The target is eukaryotic translation initiation factor 4E.

Target sequence: MRNNIIMGYEIDNQWKLWYHSIKDNNWTKSSYNELYTVQNLFDYYFITNHFKQNHYQNGMFFLMKENVFPNWEDPRNREGGCLSFKVRSCNILNEWNELLLRCITNNILNHGNESINGISISPKKEFNIVKIWFANNKPNDHKGNYNGFGNDFQLSNSIYKKHDI

Starting nanobody, numbered sequentially along the chain: QVQLAETGGGLVQPGGARTLSCAASESINNFLGMGWYRQAPGKPRELVAEILYNGVTKYGDSLKGRFTISRDNAANTVNLQMNNLAPEDTALYYCNARGFRDGNYEKYWGQGTQVTVSS

Co-folded model of the target and the binder:
Amino acid sequence: MRNNIIMGYEIDNQWKLWYHSIKDNNWTKSSYNELYTVQNLFDYYFITNHFKQNHYQNGMFFLMKENVFPNWEDPRNREGGCLSFKVRSCNILNEWNELLLRCITNNILNHGNESINGISISPKKEFNIVKIWFANNKPNDHKGNYNGFGNDFQLSNSIYKKHDI
Amino acid sequence: QVQLAETGGGLVQPGGARTLSCAASESINNFLGMGWYRQAPGKPRELVAEILYNGVTKYGDSLKGRFTISRDNAANTVNLQMNNLAPEDTALYYCNARGFRDGNYEKYWGQGTQVTVSS
């Protein structure tokens, strides 16, 4: 029986939240930490309530589909790339939490959201780099389906980079 | 400082069962995840089972449904039920807890409890 009732809070995919310390110079699979599994909107609210600006300023976070590892070497990522945005530190929570919600509800693009493997946030000195990870290198098609949102997630504030260039 | 205390180890016959328990010095609800790892002599430490804040569980590949992890909020413990034990399950079993303190990701370990499967 599949009747676990979380009324109005279901999402289509399972997502895994990963963490990489900025203090760890290794970039092997063992340097990434699987933090949490997102199965529904209650898990989204847990994340928005638990993680604050200082967490996002002190480490790297990746929200990936259940079966996708958060590096470019993963076979599901290897043929793709990232749409990257610069997010000011003062905007981190509002912007990142908006992107998180759109990612897990398949609302980043007008259509074709199944090509999105995940999203990530990484700290820099005065800002965070936020990335949308795509499974393929069709950036013109992706940009055509992207309307922009929030303060920082406008196409004019973005750079696309193919993995393995 | 977070302290984790394991109990329930000891000698058990093949085919037997055991429950390990991990008590924490603070609420187990303060952690993103808690679980059990094991290490046999000369082998690397490996995941046995983990339970996340939201109840999602993860098990090591070699366990094939013989082990069950659960939370007991009333006792403030995380428990590992081990069934159909075999000599290859002989190891030092460690409780683990993980989460963030003041923005930093931290992992905490108990001292370990020995489980020995022998006739």
């Amino acid at each position: 029986m599949r009747n676990n009732i979380i009324m109005g809070y279901e999402i289509d995919n399972q997502w895994k939240l990963w963490y990489h310390s900025i203090k760890d110079n290794n970039w092997t699979k063992s340097s990434y930490n699987e933090l949490y599994t997102v199965q529904n909107l209650f898990d989204y609210y847990f994340i928005t309530n638990h993680f604050k600006q200082n967490h996002y300023q002190n480490g790297m976070f990746f929200l990936m589909k259940e079966n996708v590892f958060p590096n470019w070497e993963d076979p599901r990522n290897r043929e793709g790339g990232c749409l990257s945005f610069k997010v000011r530190s003062c905007n981190i929570l509002n912007e990142w939490n908006e992107l998180l919600l759109r990612c897990i509800t398949n609302n980043i693009l007008n259509h074709g959201n199944e090509s999105i493997n995940g999203i990530s946030i990484s700290p820099k000195k005065e800002f965070n780099i936020v990335k949308i990870w795509f499974a393929n290198n069709k950036p013109n098609d992706h940009k055509g389906n992207y309307n922009g949102f929030g303060n920082d997630f406008q196409l004019s504030n973005s750079i696309y980079k193919k993995h393995d260039i | 400082q977070v302290q984790l205390a394991e109990t329930g180890g000891g000698l058990v016959q093949p085919g037997g069962a055991r429950t390990l328990s991990c008590a924490a010095s603070e609420s187990i609800n303060n952690f993103l995840g808690m679980g059990w790892y094991r290490q046999a002599p000369g082998k690397p430490r490996e995941l046995v089972a983990e339970i996340l804040y939201n109840g999602v569980t993860k098990y090591g590949d070699s366990l094939k449904g013989r082990f069950t992890i659960s939370r007991d909020n009333a006792a403030n413990t995380v428990n590992l039920q081990m069934n159909n034990l075999a000599p290859e399950d002989t190891a030092l079993y460690y409780c683990n807890a993980r989460g963030f303190r003041d923005g930093n990701y931290e992992k905490y370990w108990g001292q370990g409890t020995q489980v020995t499967v022998s006739s």

All structures and binding outcomes here are computed predictions, and none has been measured.

The first candidate swaps the binder's phenylalanine 100 to tyrosine. Phe100, in the CDR3 loop, nestles among the target's Tyr19, Leu35, Phe51, His55 and Phe61. The predicted effect on binding is strongly unfavorable. The variant finds no reliable pose, perhaps because this largely hydrophobic pocket has no room for an added hydroxyl. The starting design remains the parent, the best design so far.

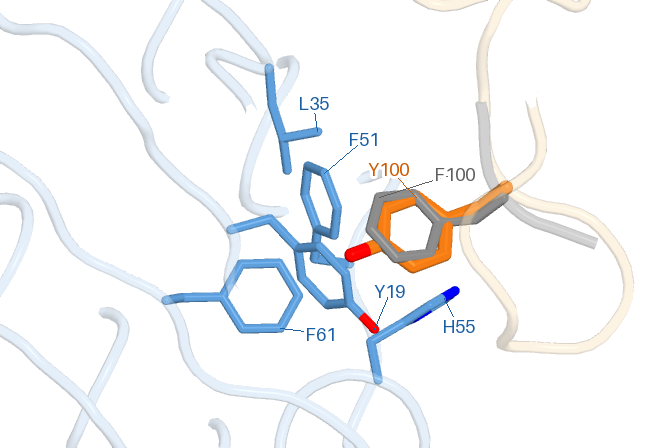
Phenylalanine 100 to tyrosine beside Tyr19, Leu35, Phe51, His55 and Phe61, with the old side chain gray, the new one orange and target residues blue. Only one of the repeated predictions is pictured each time, with dashes for its possible hydrogen bonds; the text counts only contacts that most of the models share.

Next is tyrosine 105 to tryptophan, at a CDR3 position that rests against the target's Tyr19, Asn33 and Leu35. Here's the deal: it is predicted to bind far worse. Tryptophan keeps those neighbors and even hydrogen bonds to Asn33, but the binder's Arg98 loses hold of Leu35. The larger ring may disturb the surrounding fit.

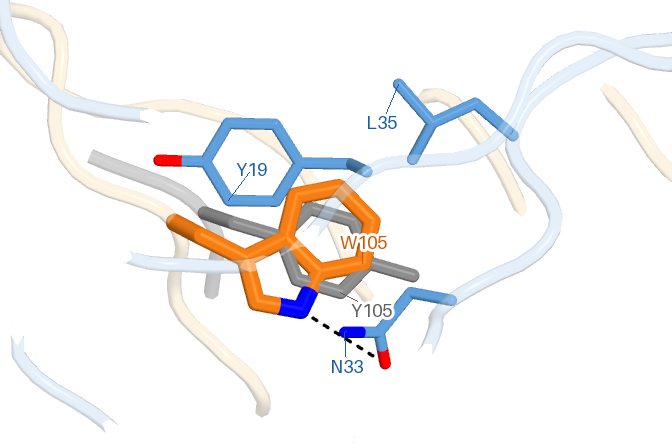
Tyrosine 105 to tryptophan, with the target's Tyr19, Asn33 and Leu35.

Arginine 98 to valine alters a CDR3 residue that hydrogen bonds to the target's backbone at Glu34 and Leu35 and leans on Leu35. Relative to the parent, this makes a poorer predicted binder. Valine has no lasting contact with the target, probably because it is short and its side chain cannot donate hydrogen bonds.

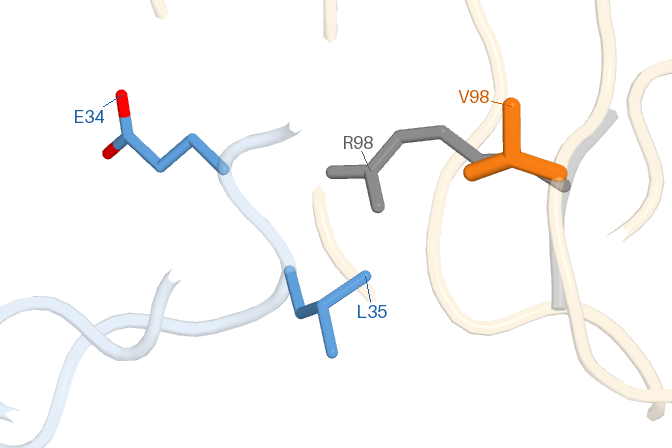
Arginine 98 to valine, with the target's Glu34 and Leu35.

In CDR1, leucine 32 to glutamate replaces a side chain touching the target's Leu35, Phe46 and His50. The modelled effect on binding is unfavorable. Glutamate hydrogen bonds to Tyr36 and His50 but abandons Leu35 and Phe46, and the binder's Asn54 loses its hydrogen bond to the target's Asp43. The new polar contacts seem a poor trade for hydrophobic packing.

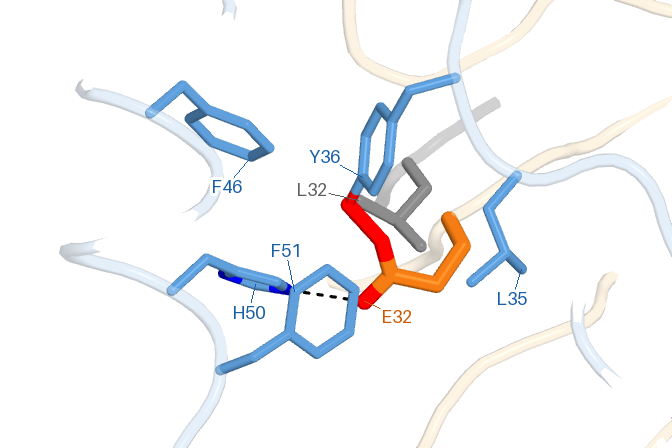
Leucine 32 to glutamate, with the target's Leu35, Tyr36, Phe46 and His50.

Tyrosine 53 to arginine changes a CDR2 residue that lies against the target's Phe46. This variant is expected to bind better. Arginine touches both Tyr36 and Phe46, and the binder gains backbone hydrogen bonds from Asn54 to the target's Tyr36 and from Gly103 to its Asn58. Replacing the ring may let CDR2 settle closer to Tyr36. This candidate becomes the parent.

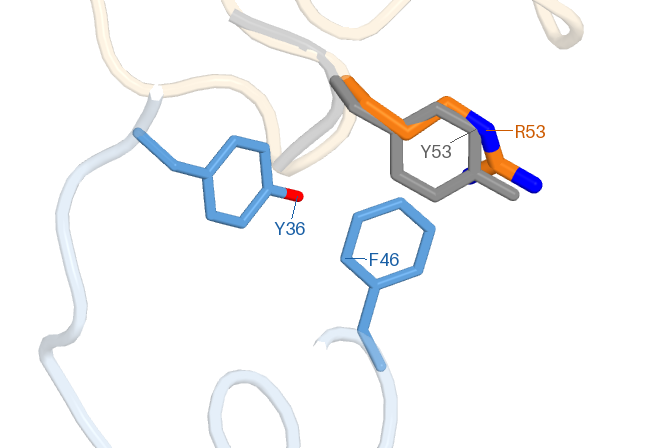
Tyrosine 53 to arginine, with the target's Tyr36 and Phe46.

With Arg53 in place, tyrosine 105 to asparagine revisits the contact with the target's Tyr19, Asn33 and Leu35. Compared with the parent, the result is a much poorer predicted binder. Asparagine reaches only Tyr19, and the hydrogen bond from the binder's Gly103 disappears. A small polar group probably cannot cover this patch.

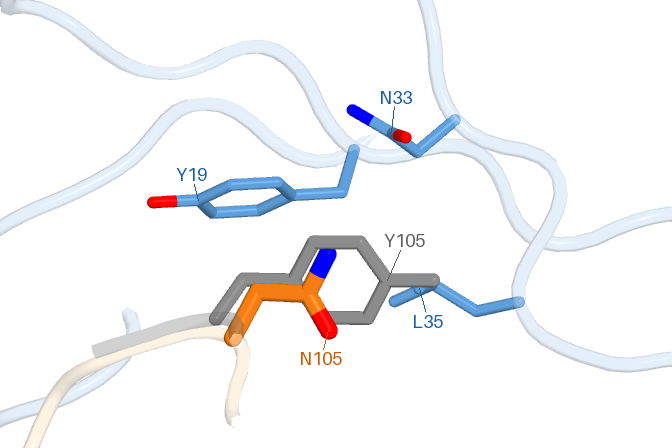
Tyrosine 105 to asparagine, with the target's Tyr19, Asn33 and Leu35.

Tyrosine 105 to histidine offers the same target residues a different ring. The computed effect on binding is highly unfavorable. Histidine still touches Tyr19, Asn33 and Leu35, yet the contacts that arrived with Arg53 vanish. Tyrosine's particular size and shape may help position the rest of the binder.

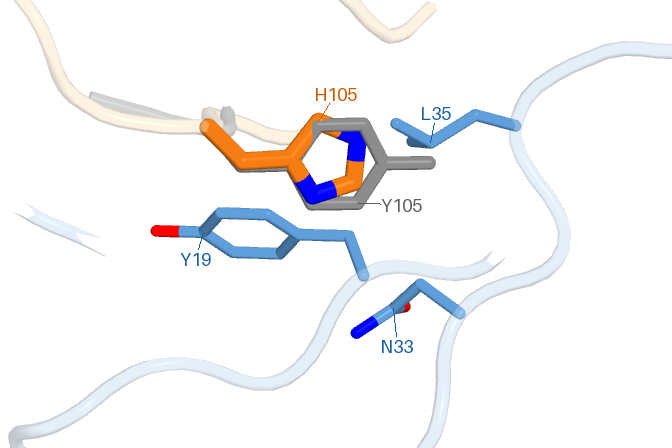
Tyrosine 105 to histidine, with the target's Tyr19, Asn33 and Leu35.

Back in CDR2, leucine 52 to methionine changes a residue sitting against the target's Tyr36 and Thr37. This one is predicted to bind about as well as the parent. Methionine keeps Tyr36 and lets go of Thr37, while the binder's Asn54 exchanges some contacts for others. Gains and losses may cancel, and the parent stays.

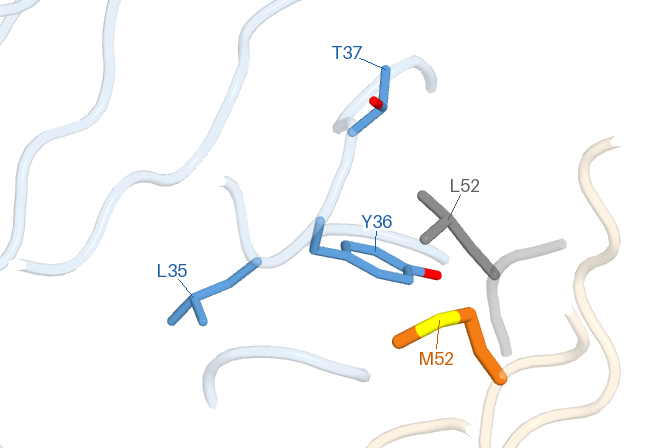
Leucine 52 to methionine, with the target's Leu35, Tyr36 and Thr37.

Arginine 53 to proline replaces the side chain spanning the target's Tyr36 and Phe46. Set against the parent, it gives a roughly equivalent predicted binder. Proline touches both rings too, although the backbone hydrogen bonds from the binder's Asn54 and Gly103 go. This suggests that reaching Tyr36 matters more than arginine's charge or those bonds. Arg53 is retained.

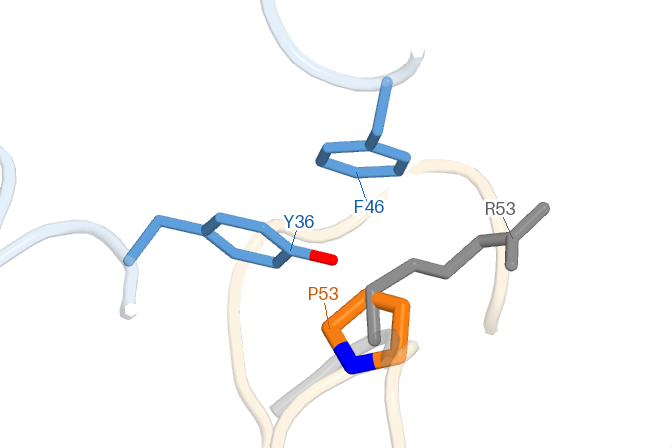
Arginine 53 to proline, with the target's Tyr36 and Phe46.

Tyrosine 105 to proline removes the aromatic ring from beside the target's Tyr19, Asn33 and Leu35. The predicted effect on binding is unfavorable. Proline keeps Tyr19 and Asn33 but misses Leu35, and the salt bridge from the binder's Lys58 to the target's Glu34 breaks. Reduced coverage is a plausible cause, though the contacts don't explain why proline costs less than histidine or tryptophan.

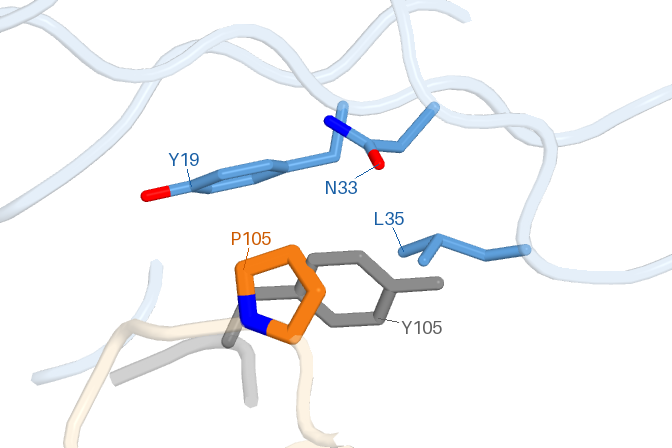
Tyrosine 105 to proline, with the target's Tyr19, Asn33 and Leu35.

Leucine 32 to isoleucine reshapes a side chain that, in this parent, meets the target's Leu35, Tyr36, Phe46 and His50. The upshot is far weaker predicted binding. Isoleucine trades His50 for Phe51, while the binder's Leu52, Arg53 and Val56 each lose a contact. Branching nearer the backbone may unsettle CDR2, so hydrophobicity alone seems insufficient.

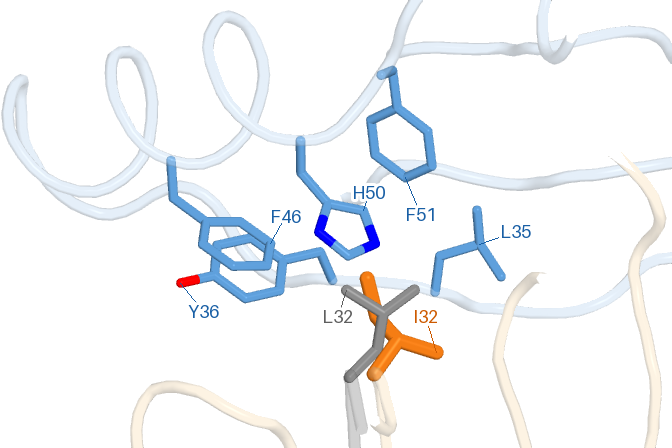
Leucine 32 to isoleucine, with the target's Leu35, Tyr36, Phe46, His50 and Phe51.

Leucine 32 to proline changes the same contact with the target's Leu35, Tyr36, Phe46 and His50. Relative to the parent, it makes a far poorer predicted binder. No dependable pose emerges. Proline shortens the side chain and constrains the backbone, and either could spoil the fit.

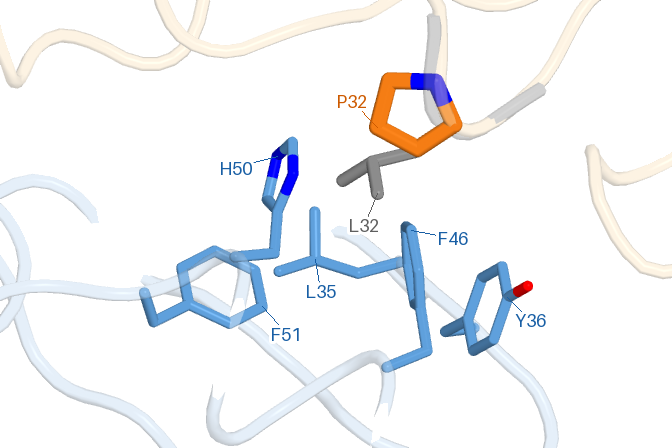
Leucine 32 to proline laid onto the parent's pose, with the target's Leu35, Tyr36, Phe46 and His50.

Arginine 98 to valine returns, now alongside Arg53, again replacing the residue that grips the target's Glu34 and Leu35. The modelled effect on binding is strongly unfavorable. This time the binder cannot be placed with confidence, which supports the idea that Arg98 anchors it to the target's backbone.

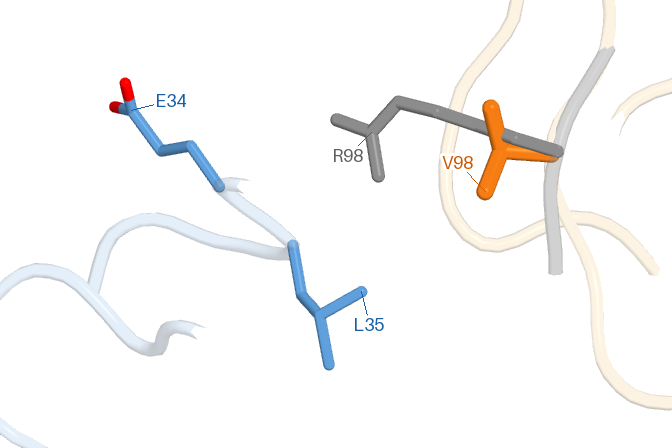
Arginine 98 to valine laid onto the parent's pose, with the target's Glu34 and Leu35.

Phenylalanine 100 to tryptophan enlarges the ring held by the target's Tyr19, Leu35, Phe51, His55 and Phe61. The variant is expected to bind much worse. Tryptophan touches all the same residues, but CDR2 loses contacts with the target's Tyr36 and Thr37. The extra bulk may keep the binder from seating properly.

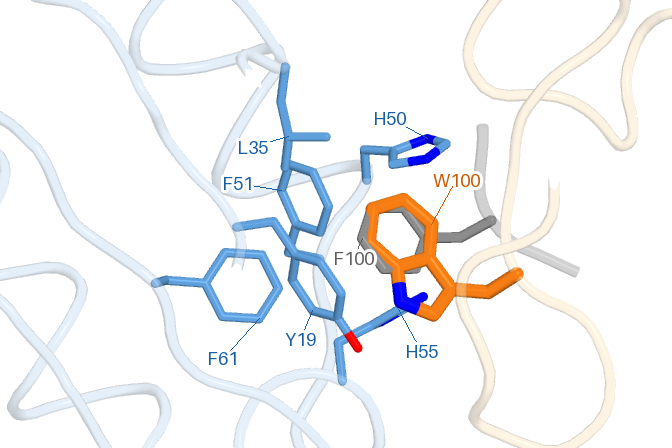
Phenylalanine 100 to tryptophan, with the target's Tyr19, Leu35, Phe51, His55 and Phe61.

Phenylalanine 100 to leucine puts a smaller, nonaromatic group into that same pocket. Next to the parent, this is a much poorer predicted binder. Leucine keeps the same neighbors, but the pose shifts, with CDR3 forming backbone hydrogen bonds to the target's Lys23 and Tyr19 and CDR2 again losing contacts. The pocket appears to select for shape as well as hydrophobicity.

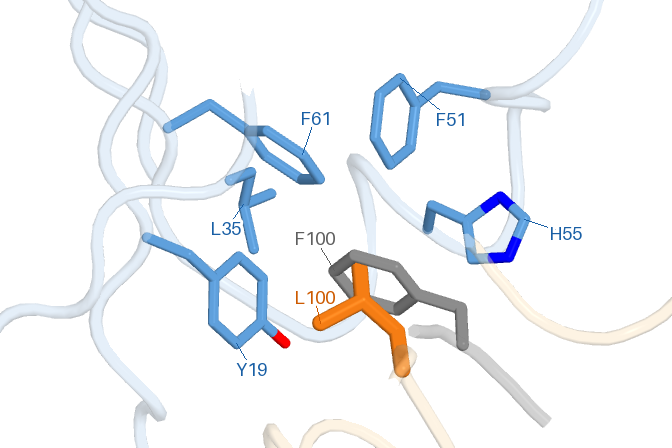
Phenylalanine 100 to leucine, with the target's Tyr19, Leu35, Phe51, His55 and Phe61.

Phenylalanine 100 to serine replaces the pocket's ring with a small polar group. The computed effect on binding is very unfavorable. The pose moves, and serine manages only a backbone hydrogen bond to the target's His55. Leaving the pocket unfilled is the likely cost.

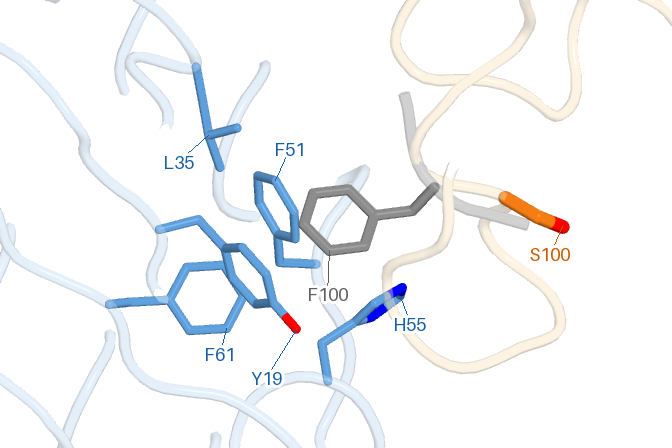
Phenylalanine 100 to serine, with the target's Tyr19, Leu35, Phe51, His55 and Phe61.

Leucine 52 to glutamine puts an amide where leucine rests on the target's Tyr36 and Thr37. Here's how it goes: the variant is predicted to bind better. Glutamine preserves both contacts and hydrogen bonds to the backbone and side chain of Thr37, while the binder's Asn54 gains packing against the target's Asp43. Unlike leucine or methionine, the amide can pair with these polar groups, which likely explains the gain. The swap is carried forward.

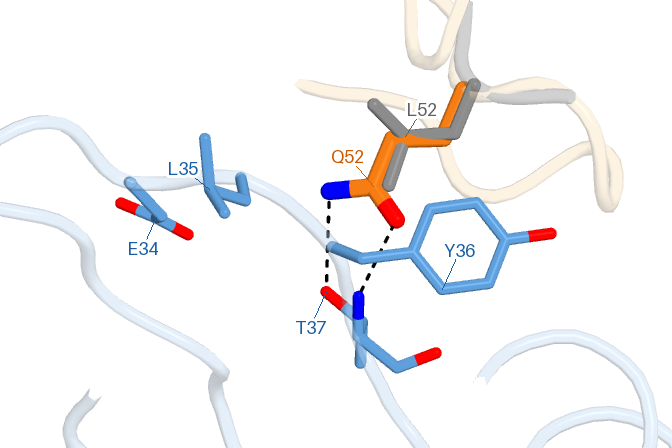
Leucine 52 to glutamine, with the target's Glu34, Leu35, Tyr36 and Thr37.

The best design overall combines tyrosine 53 to arginine with leucine 52 to glutamine. Its interface is modelled with confidence, and it is predicted to bind far better than the starting nanobody.

Final sequence: QVQLAETGGGLVQPGGARTLSCAASESINNFLGMGWYRQAPGKPRELVAEIQRNGVTKYGDSLKGRFTISRDNAANTVNLQMNNLAPEDTALYYCNARGFRDGNYEKYWGQGTQVTVSS

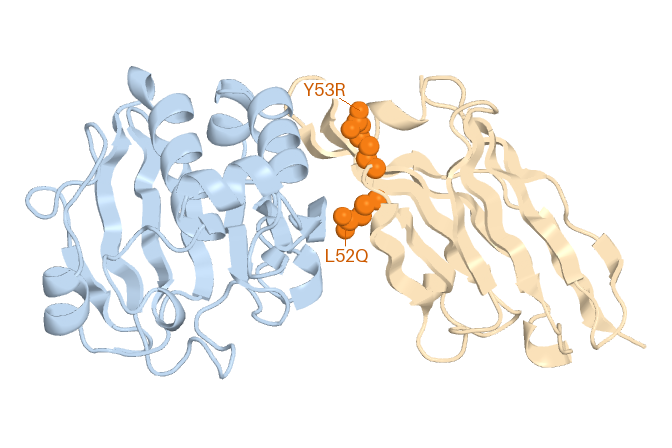
The whole final complex, with the target pale blue, the binder pale orange and the changed side chains, Gln52 and Arg53, as orange spheres.

For this target, the predictions favor a closely fitted core on the binder: Phe100 in the pocket around the target's Phe51 and Phe61, Tyr105 across Tyr19, Asn33 and Leu35, and Leu32 against Leu35, Tyr36 and Phe46. They also favor the long, hydrogen-bonding Arg98 at the backbone of Glu34 and Leu35. Every replacement tried at these positions lowers predicted binding, even close chemical relatives, so changes in size, branching or polarity are best avoided there.

CDR2 has more latitude. The predictions favor a side chain at binder position 53 that meets both Tyr36 and Phe46 of the target, as arginine and proline do, and an amide at 52 that hydrogen bonds to Thr37. The binder's Asn54, Val56, Lys58 and Lys107 add contacts with the target's Asp43, Gln39, Glu34 and Asn33 respectively, though none was varied. Added hydrogen bonds look most useful when the existing packing survives.